Interviewer: What stands out at this site on the bacterial class II glutamine amidotransferase?

Designer: A lysine on a target helix, surrounded by side chains from our nanobody.

Interviewer: The target sequence is: MENHHPDAAGLKTLYKSLFASVAQMLNQYPGEYNFLLSNGQLLFAFTNHRQFMVMRGRSQMEGALFLTTLERGLSRDKWRRVAKATSRQGLLLAISGNDIILQEPL

The starting nanobody, numbered sequentially along its chain, is: QVQLQESGGGLVQAGGSLRLSCKASGIILSLYMVTWYRQAPGKERELVALISRSGYTSTVDSVKGRFTISRDNVQNTVYLEMNNLKPEDTAVYYCNALGFATGADYWGQGTQVTVSS

How do they meet?

Designer: That lysine, K12, hydrogen-bonds to the binder's T35, Y37 and N96. CDR3 lies against the same helix, while CDR2 reaches a target strand running from I100 to P105. All structures and effects here are computed from a model of the interface, and none is measured.

Interviewer: Take L to W at position 50 with D to E at 105. Does that mutant at least match the start, our first template?

Designer: No, it is predicted to fall far short. In CDR2, L50 rests against the target's A8, while D105 in CDR3 only grazes the target's K16. The mutant cannot be placed reliably. Tryptophan may be too bulky, but neither mutation is isolated.

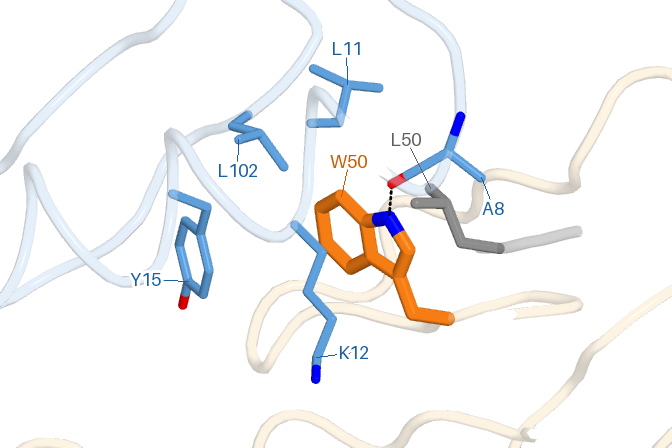
L to W at position 50 near target A8, L11 and K12, with old side chain gray, new orange and target residues blue. Here and below, any dashes link polar atoms that lie close in one sampled model; only those that persist from model to model count as bonds in the text.

Interviewer: How does S to D at position 54 change binding?

Designer: It sharply erodes predicted binding. This CDR2 serine touches the target's Q103, and with aspartate no dependable pose emerges. A negative charge may be unwelcome near the target's E104.

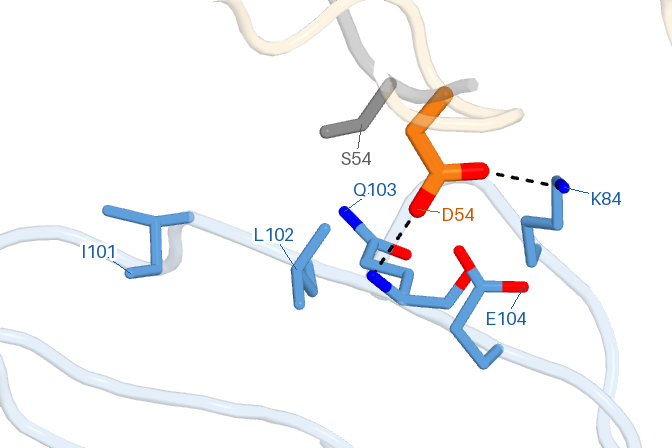
S to D at position 54, with target L102, Q103 and E104.

Interviewer: Does Y to L at position 56 with F to Y at 100 improve on the template?

Designer: No, modelled binding declines steeply. Y56 in CDR2 leans on the target's I101, and F100 in CDR3 sits among the target's Y15, K16, F19 and E104. One mutation removes a ring and the other adds a hydroxyl, leaving the pose uncertain.

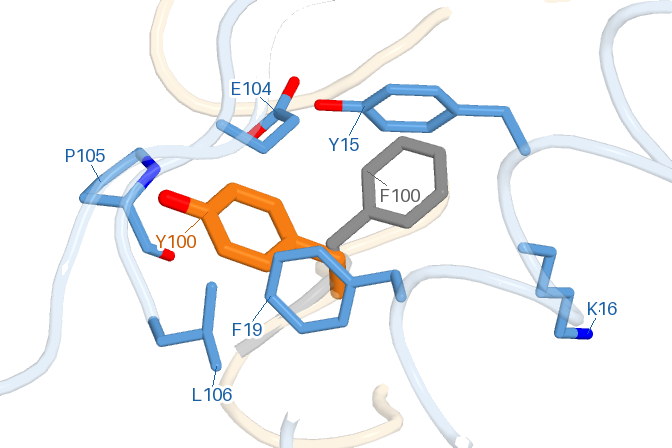
F to Y at position 100, laid onto the earlier pose near target Y15, K16 and F19.

Interviewer: Any penalty from Y to F at position 56 with S to N at 58?

Designer: Yes, a clear predicted penalty. The binder shifts pose. F56 spreads from the target's I101 across I100 to Q103, while position 58 leaves the target's A8 to hydrogen-bond with H5 and the I101 backbone. Those new contacts apparently don't compensate for the move.

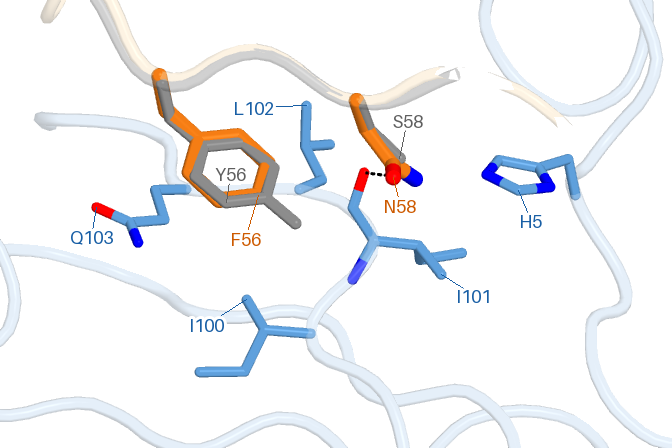
Y to F at position 56 and S to N at 58, with the old binder laid onto the new pose near target H5 and I101.

Interviewer: Is S to N at position 54 with F to L at 100 bad news?

Designer: Yes, very bad news in the prediction. A larger polar group replaces the serine by the target's Q103, and leucine replaces the ring by its Y15 and F19. No convincing complex results, and either mutation could be responsible.

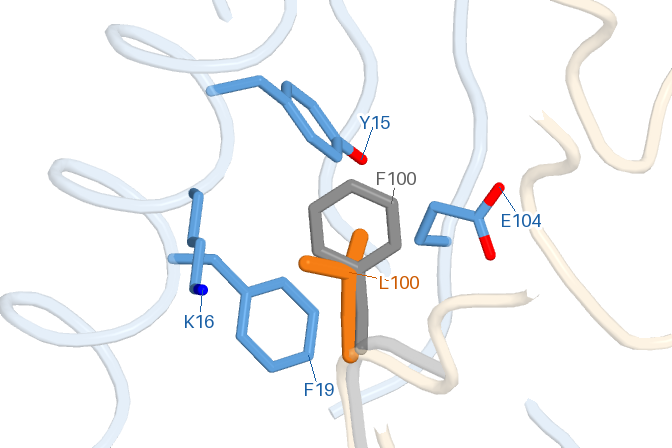
F to L at position 100, with target Y15, K16 and F19.

Interviewer: Does Y to L at position 56 alone clear the template's bar?

Designer: No, it is expected to miss by a long way. Tyrosine's contact with the target's I101 gives way to an unsettled pose, suggesting that hydrophobicity alone is insufficient. This mutation could also account for the earlier drop alongside tyrosine at 100.

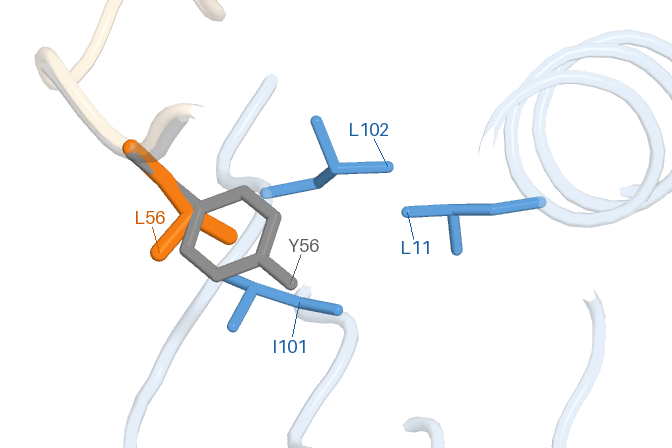
Y to L at position 56, laid onto the earlier pose near target L11 and I101.

Interviewer: What do R to N at position 53 and Y to N at 56 do?

Designer: They severely weaken computed binding. R53 in CDR2 touches the target's P105 and forms a salt bridge with E104, which neutral asparagine cannot do. The ring against the target's I101 goes too, and the model finds no firm placement.

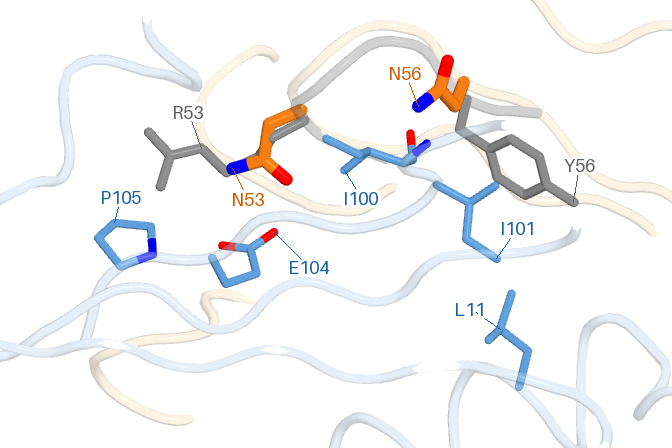
R to N at position 53 and Y to N at 56, laid onto the earlier pose near target I101, E104 and P105.

Interviewer: Has binding improved with M to W at position 33 and L to E at 98?

Designer: Yes, predicted binding improves, and this becomes the template. In CDR1, W33 keeps methionine's contacts with the target's K12 and L102, reaches Y15 and hydrogen-bonds to E104. In CDR3, L98 merely touched the target's K16, whereas E98 forms salt bridges with K12 and K16. Both mutations look plausible contributors.

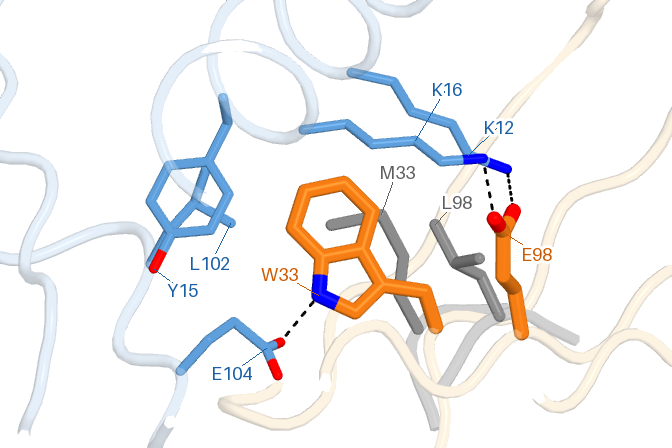
M to W at position 33 and L to E at 98, with target K12, Y15, K16 and E104.

Interviewer: Is there a cost to Y to L at position 56 with T to K at 59?

Designer: Yes, a heavy modelled cost. In this template Y56 touches the target's L11, I101 and L102, and leucine loses L11. Position 59 only brushes the target's A8 either way, so I suspect the leucine.

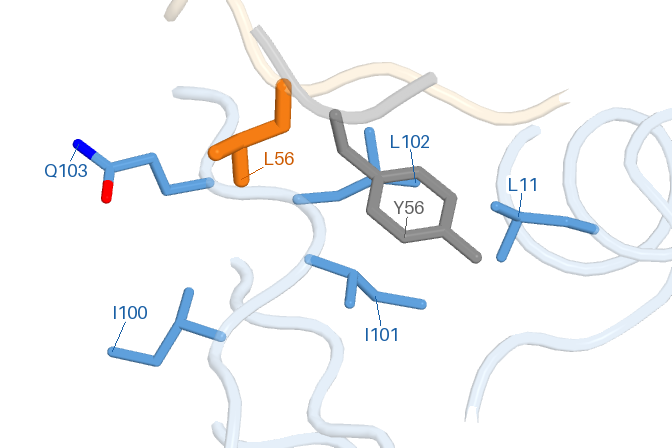
Y to L at position 56, with target L11, I101 and L102.

Interviewer: Do W to K at position 33 and A to P at 101 spell trouble?

Designer: Yes, serious trouble is predicted. The binder's A101 touches the target's F19, and W33 lies against its K12. Lysine there may repel K12, and proline may distort CDR3. The pose is too uncertain to tell.

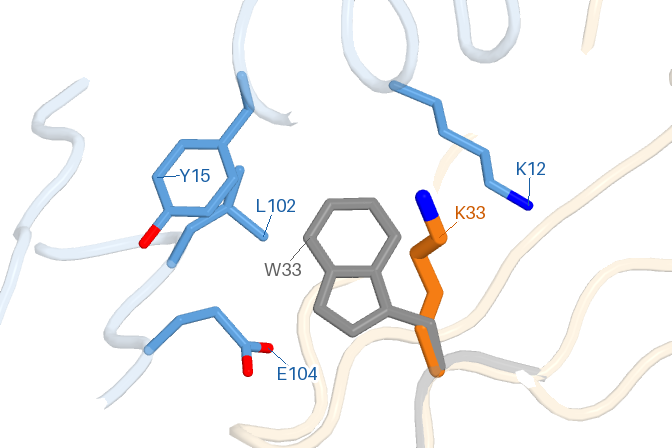
W to K at position 33, laid onto the earlier pose near target K12, Y15 and L102.

Interviewer: Does Y to H at position 56 with S to Y at 58 measure up?

Designer: No, it is computed to fall far below the template, without a trustworthy pose. Histidine offers the target's L11 and I101 a smaller, more polar ring, while tyrosine may crowd its A8, where serine fits.

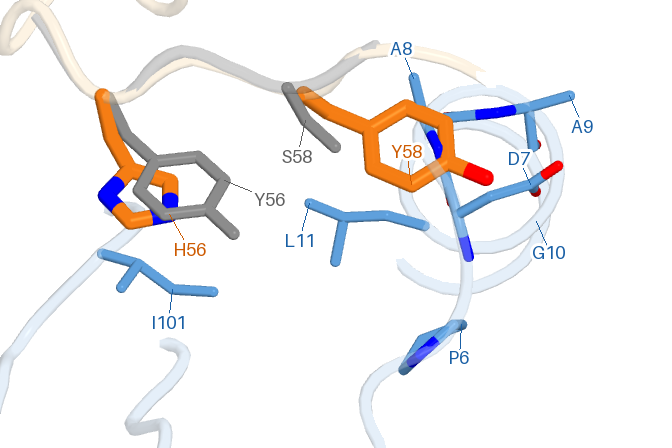
Y to H at position 56 and S to Y at 58, laid onto the earlier pose near target A8, L11 and I101.

Interviewer: What is the effect of Y to E at position 56?

Designer: It greatly erodes expected binding. Glutamate still touches the target's I101 and L102 and hydrogen-bonds to Q103, while the binder's R53 gains a hydrogen bond to the target's P105 backbone. But contact with L11 disappears, and a charge probably suits this greasy patch poorly.

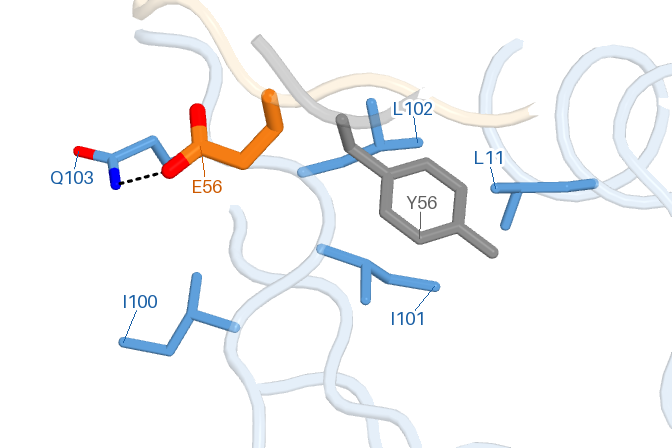
Y to E at position 56, with target L11, I101 and Q103.

Interviewer: Is F to N at position 100 an improvement?

Designer: No, predicted binding declines drastically. The phenylalanine contacts the target's K12, Y15, K16 and F19, and asparagine yields no reliable arrangement. A small amide presumably cannot cover those rings and lysine stems.

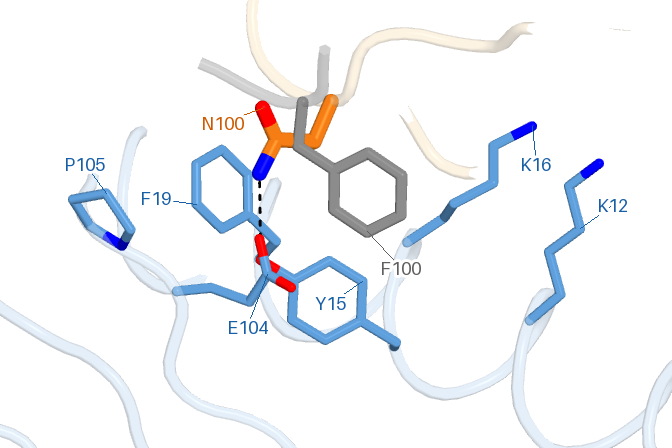
F to N at position 100, with target K12, Y15, K16 and F19.

Interviewer: Any penalty from W to L at position 33 with A to L at 101?

Designer: Yes, a large one in the model, which cannot settle on a pose. Leucine at 33 cannot make tryptophan's hydrogen bond to the target's E104, though the starting methionine lacked it too. Its branched shape, or extra bulk at 101 beside the target's F19, may matter more.

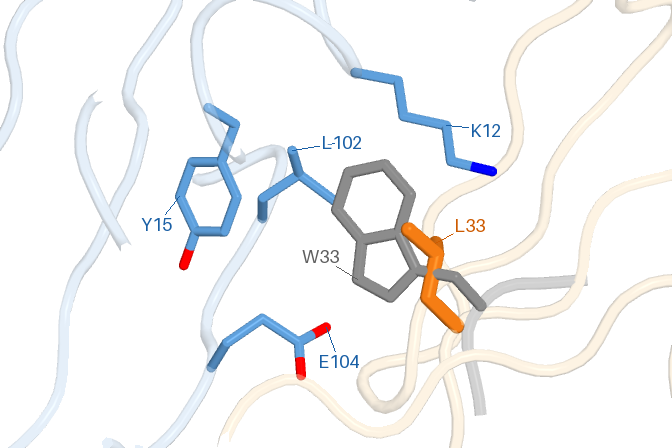
W to L at position 33, with target K12, Y15, L102 and E104.

Interviewer: Is S to R at position 58 with F to P at 100 bad news?

Designer: Yes, the prediction is much worse, and the placement is doubtful. Arginine brings bulk beside the target's A8, and proline removes the ring against its Y15 and F19. Either could be enough.

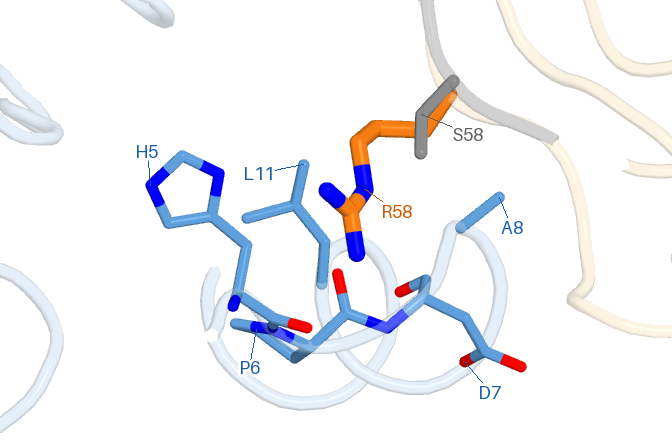
S to R at position 58, laid onto the earlier pose near target D7, A8 and L11.

Interviewer: Does S to I at position 54 clear the bar?

Designer: Yes, it is predicted to surpass the template and replaces it. Serine touched only the target's Q103, while isoleucine lies along I100 to Q103, suggesting this strand welcomes a hydrophobic partner. Nearby contacts adjust, and the binder's V60 and D61 now engage the target's D7.

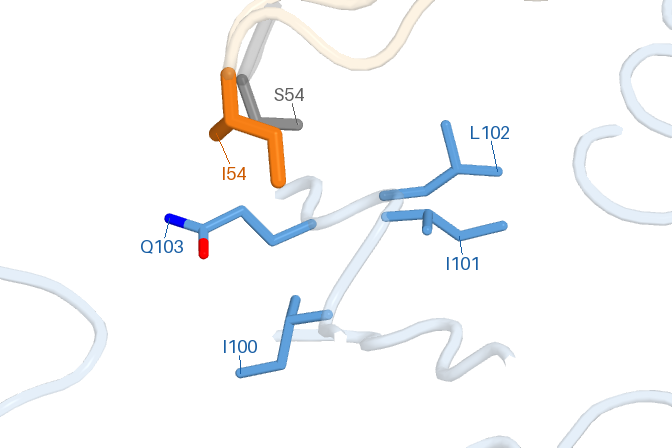
S to I at position 54, with target I100, I101, L102 and Q103.

Interviewer: How do W to M at position 33 and I to V at 54 affect binding?

Designer: They boost modelled binding, so both are kept. Methionine retains the target's K12 and L102 but gives up Y15 and E104, and valine touches just I101 and Q103. These reduced contacts don't explain the gain.

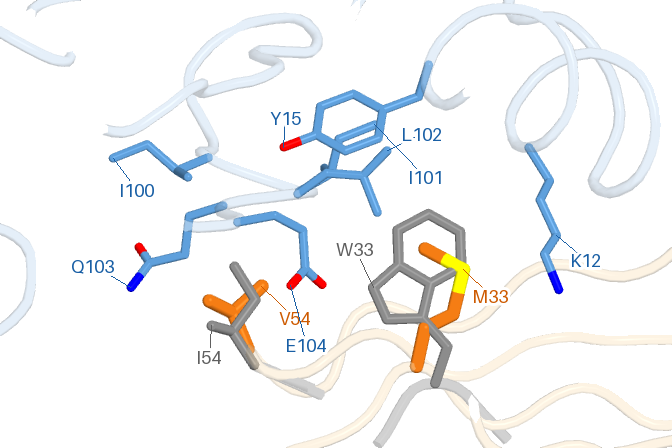
W to M at position 33 and I to V at 54, with target K12, Y15 and I100 to E104.

Interviewer: Which design comes out best overall?

Designer: That last mutant: QVQLQESGGGLVQAGGSLRLSCKASGIILSLYMVTWYRQAPGKERELVALISRVGYTSTVDSVKGRFTISRDNVQNTVYLEMNNLKPEDTAVYYCNAEGFATGADYWGQGTQVTVSS

It differs from the start only by S to V at position 54 and L to E at 98. Its predicted binding is far better, and its modelled interface is confident.

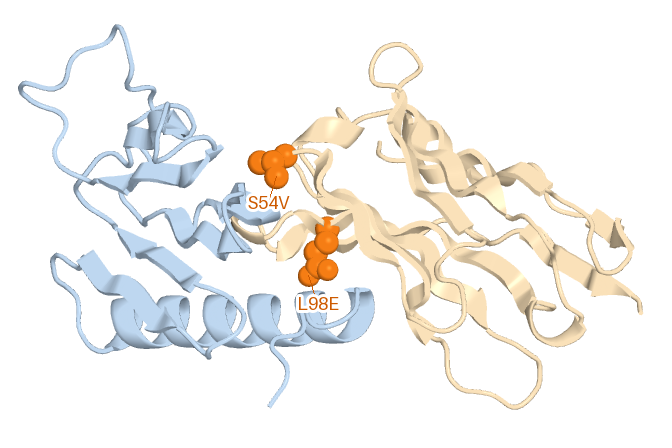
The final complex, with target pale blue, binder pale orange and side chains differing from the start as orange spheres.

Interviewer: So what does this target want?

Designer: The predictions favor surrounding the target's K12 with the binder's T35, Y37 and N96, plus an acid at 98 that also reaches K16, although that glutamate never appears as a lone mutation. They favor methionine at 33, with tryptophan also workable, and phenylalanine at 100 against the target's Y15 and F19.

Along the target strand, they favor valine or isoleucine at binder position 54, tyrosine at 56 against I101 and nearby L11, and keeping R53 paired with E104.

They argue against aspartate at 54, leucine or glutamate at 56, and asparagine at 100. Extra bulk at 50, 58 or 101 also looks risky, though that evidence comes only from paired mutations.